Nanobody variants against protein adenylyltransferase

Target, protein adenylyltransferase: MPKIQSEELKKLKPKIVRILKKHNIAKAGIFGSYARGENKKKSDIDLLVRPPIGMGLEFIGMKLELEEKLHKKVDLVTYKYIHPQLKNQILKEEIKLI

Starting nanobody, numbered sequentially along the chain: EVKLVESGGGLVQPGGSLRLSCAASGFTSDYYNMGWYRQTPGKQRDLVADIDSGGRTYYGDSVKGRFTISRDNTKNTVYLQMNSLKPEDTAVYYCARLEYVGPEAFVYWGQGTQVTVSS

Predicted structure:
């Protein structure tokens, strides 16, 4: 399927980017159902992020802020540890946010 | 399953001290951050202190110089020594653990312990 941004995704992106930048995230993307245009009301938001060195538990605070602001469960995945077999699928569907 | 058990909360006078403990079990990773968030009613949880598996520490600005995070690896326990307590430190304190497993970051919480600083 082509990467077609839904109206919902267009509304979510500015909110996500604002919070990520507040926490000094310089690289991030969205993948999963929201990136494929297959999201439903209950769908989690799947984000790839590169946390800055030494972020530590602030990572948890960022996840909580995202979930509170978006009113949705947010799954955070880092670029560093993606299994090679999943890497192609995830990066192929990724919509770059930062 | 990762389990975090907090203890050490209570009522203390301004200027007093408390020591919180958080015992961890069921973890599968040696690469982690552990520490404490605190929350007052109607507000977001604030990061208080953080220690990583290498022993590096971080403190929120409001507690820096008064609180000390440490750990005892033989007991798998993290401690928060809280000195010079102020009424503004009154909150529920939650132990938190962040682990990385493959591409995912997993977050675990304790049930919370109340700290009340009141004259």
């Amino acid at each position: 399927m082509p990467k077609i941004q839904s109206e919902e995704l267009k509304k979510l992106k500015p909110k996500i980017v604002r919070i990520l930048k507040k926490h000094n995230i310089a690289k991030a993307g969205i993948f999963g159902s929201y990136a494929r245009g297959e999201n439903k009301k209950k769908s989690d938001i799947d984000l790839l992020v590169r946390p800055p060195i030494g972020m530590g538990l602030e990572f948890i605070g960022m996840k909580l802020e995202l979930e509170e602001k978006l009113h949705k469960k947010v799954d955070l995945v880092t670029y560093k540890y993606i299994h090679p077999q999943l890497k192609n699928q995830i990066l192929k569907e990724e919509i770059k946010l930062i | 399953e990762v389990k975090l058990v907090e203890s050490g909360g209570g009522l203390v006078q301004p200027g007093g001290s408390l020591r919180l403990s958080c015992a961890a079990s069921g973890f599968t990773s040696d690469y982690y951050n552990m520490g404490w968030y605190r929350q007052t009613p109607g507000k977001q949880r604030d990061l208080v202190a953080d220690i990583d598996s290498g022993g590096r520490t971080y403190y929120g600005d409001s507690v820096k110089g008064r609180f000390t995070i440490s750990r005892d690896n033989t007991k798998n326990t993290v401690y928060l020594q809280m000195n010079s307590l102020k009424p503004e430190d009154t909150a529920v304190y939650y132990c938190a653990r962040l682990e990385y497993v493959g591409p995912e970051a997993f977050v675990y919480w304790g049930q919370g312990t109340q700290v009340t600083v009141s004259s």

Every structure and outcome here comes from a computational prediction, and none has been measured in an experiment.

1. E104R, in the nanobody's CDR3, is expected to enhance affinity. The glutamate only grazes target L76 and V77, whereas the arginine lies against V77 and forms a salt bridge with target D75. Next door, binder P103 picks up a further backbone hydrogen bond to target T78. The likely explanation is charge: an acidic side chain near an aspartate gives way to a basic one, whose long aliphatic stem can also cover a valine. This candidate becomes the running best.

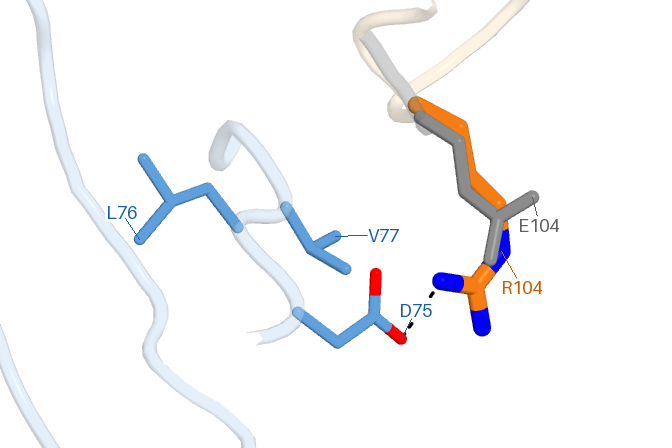
E104R beside target D75, L76 and V77, with the old side chain in gray, the new one in orange and target residues in blue. Each close-up shows one of several predicted models, with close polar atoms joined by dashes; the text follows the consensus of the predictions, so the two can differ.

2. G102Y, in the same loop, makes the modelled interaction much weaker. The glycine sits at the edge of contact with target T78, K80 and Y81, and with tyrosine there the nanobody can no longer be placed reliably on the target. That leaves no new contacts to inspect, but the loop as it stands, with proline at the next position, may be unable to make room for a large ring. The running best is unchanged.

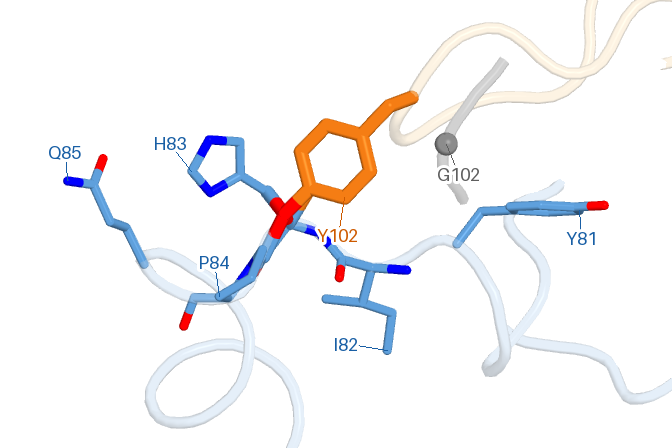
G102Y with the target stretch from Y81 to Q85.

3. L98W, near the start of CDR3, is predicted to destabilize the complex severely. The leucine rests against F59 and I60, a hydrophobic patch on a target helix, and the tryptophan variant has no dependable binding geometry. Tryptophan is hydrophobic too, so the trouble is probably the bulk of a rigid indole in a space that suits leucine. L98 stays.

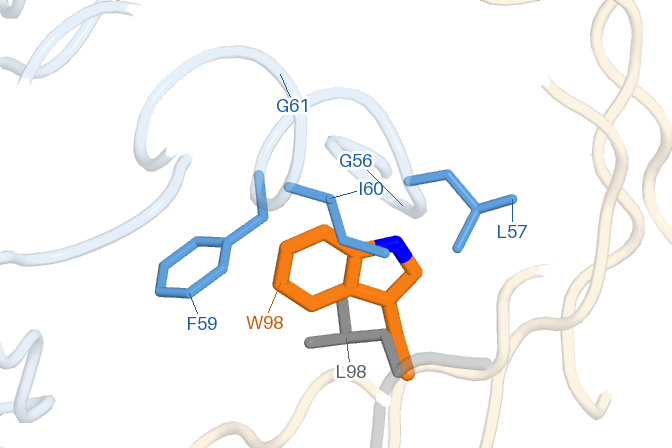
L98W, laid onto the earlier design's pose, with target G56, L57, F59, I60 and G61.

4. With L98T at the same position, computed binding goes down sharply. Again the prediction does not settle on a trustworthy complex. Threonine is short, branched at the beta carbon and partly polar, so it would plausibly leave target F59 and I60 poorly covered. Taken with the tryptophan, this suggests a site that is particular about size and shape, and the candidate is dropped.

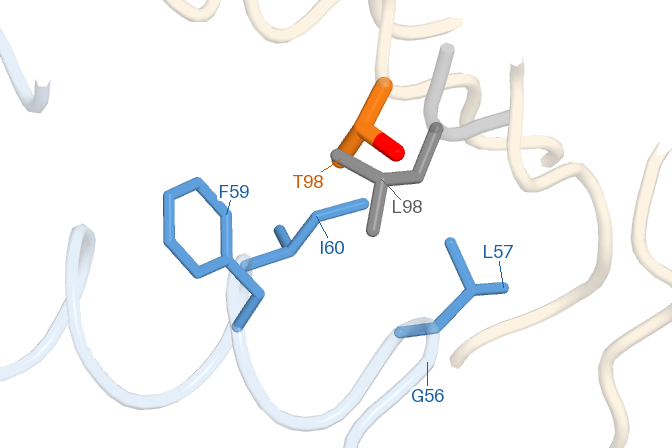
L98T with target G56, L57, F59 and I60.

5. G35N, in CDR1, is expected to reduce affinity greatly. The glycine makes only glancing contact with target L57, and the asparagine variant yields no convincing bound arrangement. Binder N33, Y37, L47 and D50 all gather around that same leucine, so the absence of a side chain at position 35 may be what leaves room for it. The glycine is kept.

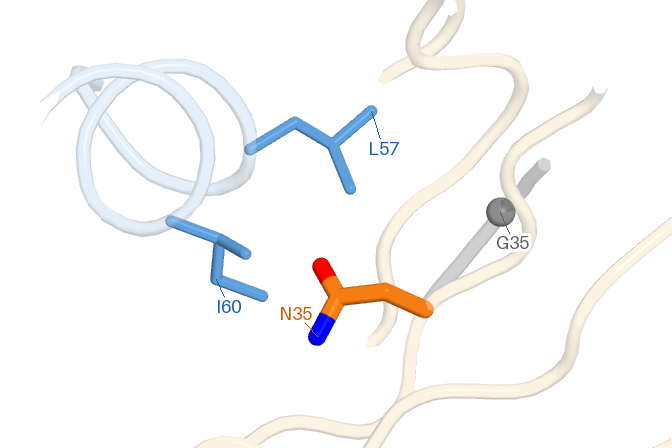
G35N next to target L57 and I60.

6. P103L, back in CDR3, weakens the modelled interaction. The proline nestles against target V77, Y81 and I82 while its main chain hydrogen bonds to T78. With leucine, the docking is too uncertain to say which of these contacts survive. One reasonable inference is that a longer side chain holds the loop away from the target strand and disturbs the backbone pairing. The running best still carries E104R alone.

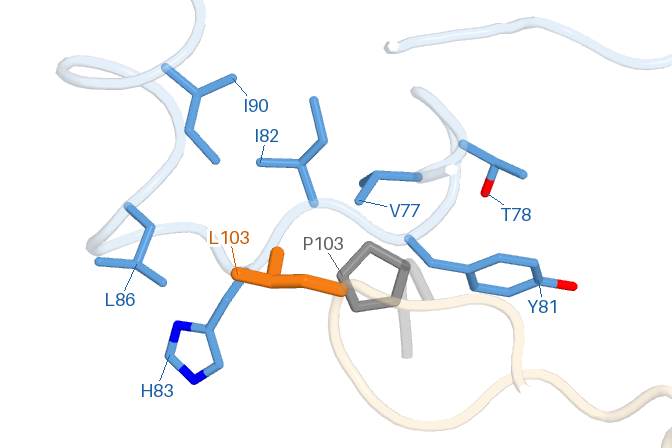
P103L among target V77, T78, Y81, I82, H83, L86 and I90.

7. A96W, at the base of CDR3, brings a large drop in computed binding. The alanine just brushes target L57 and I60, and no reliable complex emerges with tryptophan. As with binder G35, light contact need not mean that there is a cavity to fill, and the added bulk probably obstructs the approach of the target helix. The mutation is not carried forward.

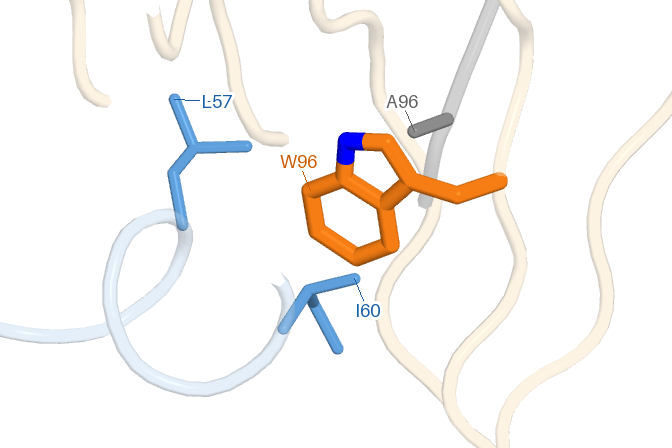
A96W with target L57 and I60.

8. Y58N, in CDR2, is predicted to stabilize the complex. The tyrosine has no persistent partner on the target, but the shorter asparagine hydrogen bonds to the backbone of target G54. Its neighbours also make new packing contacts: binder L47 with target E58, binder D50 with target G56, and binder R56 with target G54. Binder Y37, meanwhile, gives up its packing against target G61. A small amide suits the accessible backbone of a glycine-rich loop, and removing the ring may let this face sit closer. Y58N joins E104R in the running best.

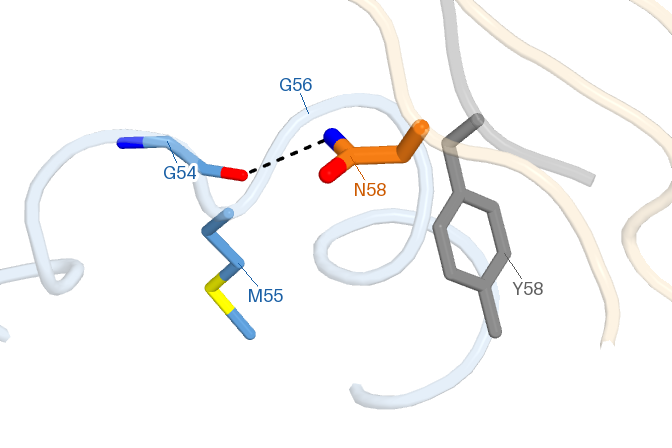
Y58N beside target G54, M55 and G56.

9. G102Y, now on the background of E104R and Y58N, is expected to reduce affinity by a wide margin. This time there is a complex to examine. Where the glycine hardly reaches the target, the tyrosine lies against Y81, I82 and H83 and hydrogen bonds to the backbone of I82 and H83. However, binder P103 loses both its packing against target V77 and its hydrogen bonds to T78. The ring seems to gain its contacts by pulling the proline off the strand, at a cost greater than the return. The running best keeps G102.

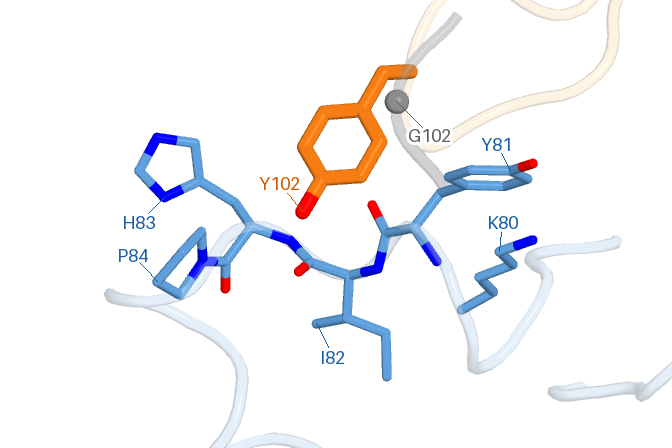
G102Y with target K80, Y81, I82, H83 and P84.

10. L98H, in CDR3, leaves the modelled interaction far weaker. The histidine variant cannot be positioned with confidence, so its contacts are unknown. A flat, polar imidazole is presumably a poor substitute for an aliphatic side chain against target F59 and I60, where it would pay to shed water with little prospect of a hydrogen bond. The candidate is set aside.

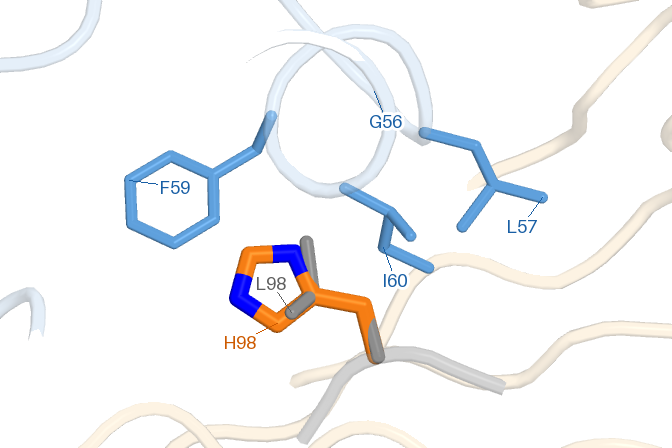
L98H near target G56, L57, F59 and I60.

11. With P103G in CDR3, computed binding goes up. The proline's packing against target V77, Y81 and I82 disappears, but the glycine keeps the main-chain pairing with T78 and extends it to Y81. Binder A105 now pairs backbone to backbone with target L76. Binder L98 also gains contact with target L57, and binder Y100 with target F59, although binder R56 slips off target G54. Unlike proline, glycine has an amide hydrogen to donate, and unlike either proline or leucine, it adds no bulk and permits a wide range of backbone angles. That probably lets the loop lie closely along the target strand. The running best now holds E104R, Y58N and P103G.

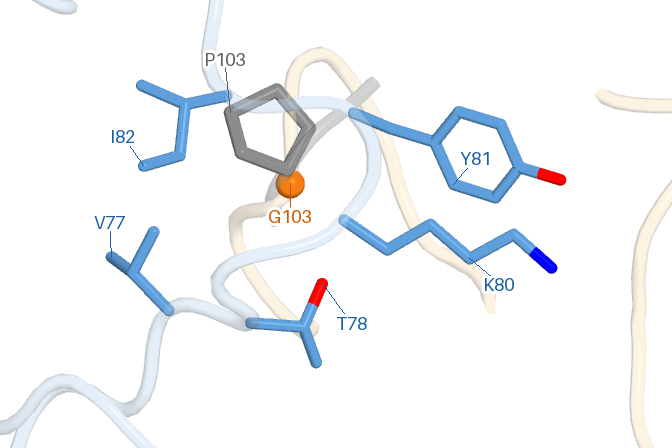
P103G with target V77, T78, K80, Y81 and I82.

12. Y100Q, also in CDR3, is predicted to destabilize the complex. The tyrosine leans on target F59 and T78, whereas the glutamine only skims these residues and Y81. Binder L98 loses its contact with target L57 as well. A broad aromatic face appears to supply packing that a flexible, polar side chain cannot, so Y100 is retained.

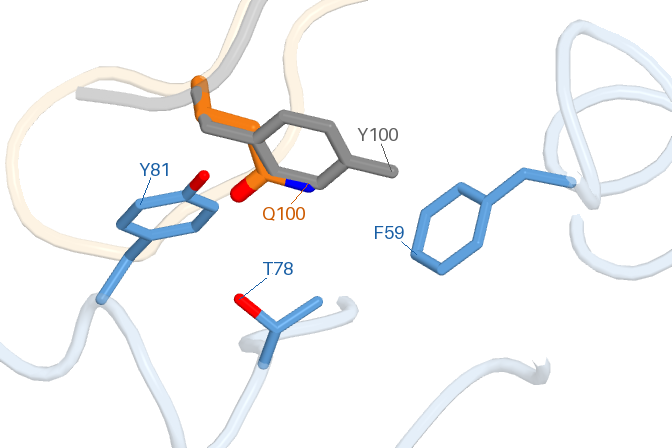
Y100Q with target F59, T78 and Y81.

13. L98I, which swaps the CDR3 leucine for its isomer, is expected to reduce affinity. Both side chains sit against target L57, F59 and I60, so the contacts do not explain the difference. Moving the branch to the beta carbon may worsen the fit in a subtler way. The running best stays as it is.

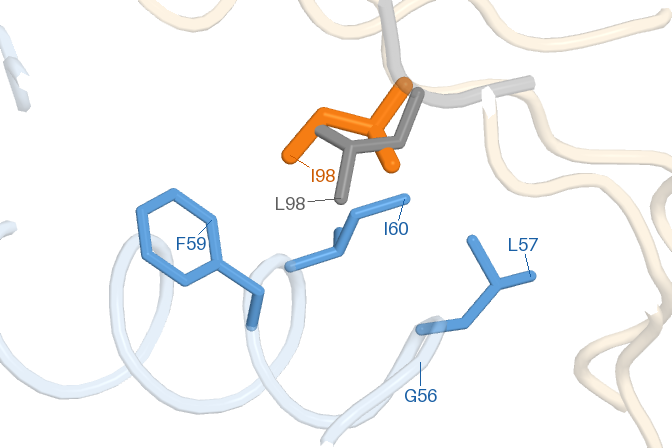
L98I beside target G56, L57, F59 and I60.

14. L98N puts an amide at that position, and computed binding falls. Asparagine resembles leucine in outline, yet it holds on to target I60 only, letting go of L57 and F59. Elsewhere, binder N33 gains a hydrogen bond to the backbone of target G56 and binder W109 comes against target L64, but these do not make up the loss. Across all the substitutions at position 98, the simplest reading is that the site needs both the nonpolar character and the particular shape of leucine, which remains in place.

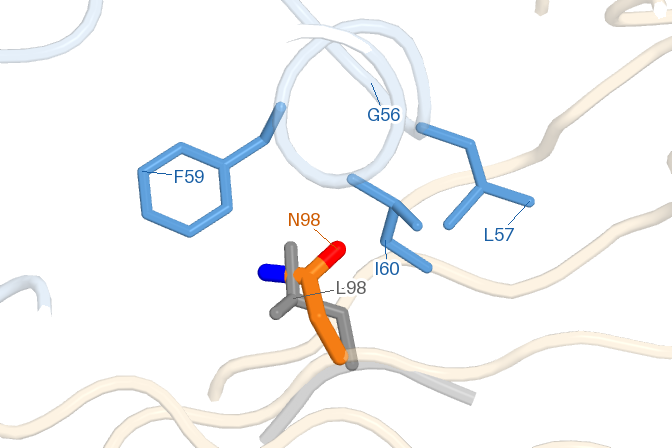
L98N with target G56, L57, F59 and I60.

15. G102Y, made in the running best that includes P103G, strengthens the modelled interaction. The glycine scarcely meets target Y81, I82 and H83, while the tyrosine settles against H83 and P84. Binder R56 regains its contact with target G54, and the backbone pairing with target T78 survives. The only sequence difference from candidate 9 is glycine in place of proline at binder position 103, so the effect of the tyrosine depends on that neighbour. Most likely the glycine gives the loop enough freedom to place the ring while staying on the strand. G102Y enters the running best.

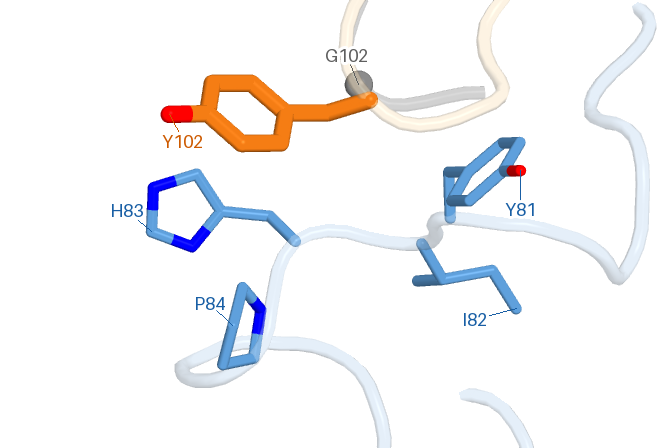
G102Y with target Y81, I82, H83 and P84.

16. R56K, in CDR2, leaves computed binding essentially unchanged. The arginine rests against target G54, and the lysine keeps the positive charge but makes no lasting contact with the target. That packing therefore seems to contribute little, which fits the way it comes and goes in earlier candidates. The running best keeps R56.

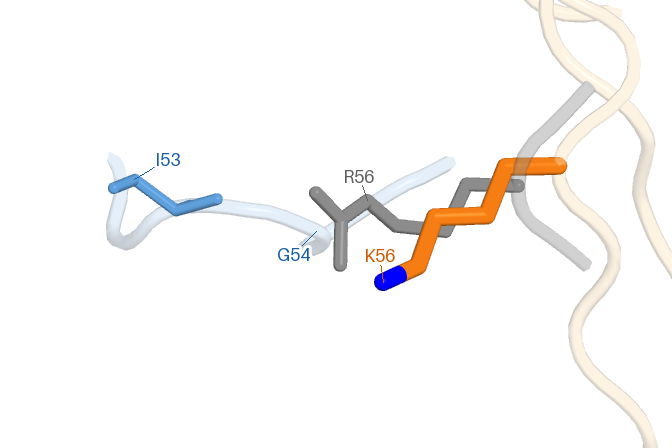
R56K near target I53 and G54.

The best design overall is candidate 15, which combines Y58N, G102Y, P103G and E104R. Its interface is predicted with confidence, and its modelled interaction is far stronger than that of the starting nanobody.

Final sequence: EVKLVESGGGLVQPGGSLRLSCAASGFTSDYYNMGWYRQTPGKQRDLVADIDSGGRTNYGDSVKGRFTISRDNTKNTVYLQMNSLKPEDTAVYYCARLEYVYGRAFVYWGQGTQVTVSS

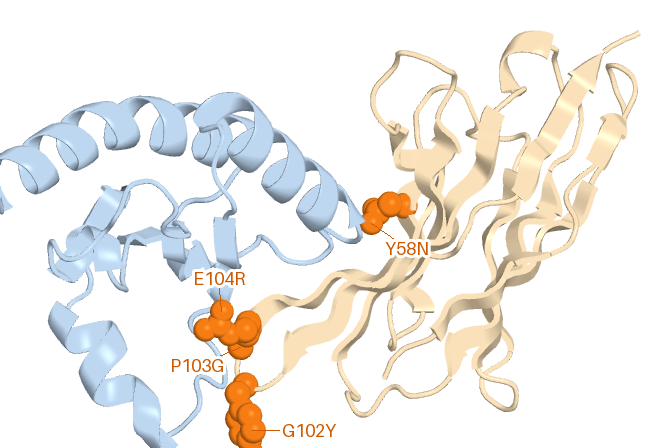
The whole final complex, with the target in pale blue, the nanobody in pale orange and the side chains that differ from the start as orange spheres.

Against this target, the predictions favor a closely fitted hydrophobic surface over the helix bearing L57, F59 and I60. Binder position 98 does best as leucine, ahead of larger, polar and differently branched alternatives, and position 100 prefers an aromatic tyrosine to glutamine. Binder N33, Y37, L47, D50, V107 and W109 complete this face, with Y37 and D50 hydrogen bonding to the target backbone and Q44 to target E68, although none of these is tested by mutation. Binder G35 and A96 are best left small, even though they make little contact.

Along the target strand from D75 to T78, the predictions favor a CDR3 that pairs through its main chain, with glycine at binder position 103 and a positive arginine at 104 opposite target D75. Tyrosine at binder position 102 adds packing against target H83 and P84, but helps only with glycine rather than proline beside it. In CDR2, a short polar asparagine at position 58 suits the backbone of target G54, while position 56 accepts arginine or lysine. The things to avoid are added bulk or polarity facing the hydrophobic helix, negative charge near target D75, and any new side-chain contact that costs the backbone pairing with target T78.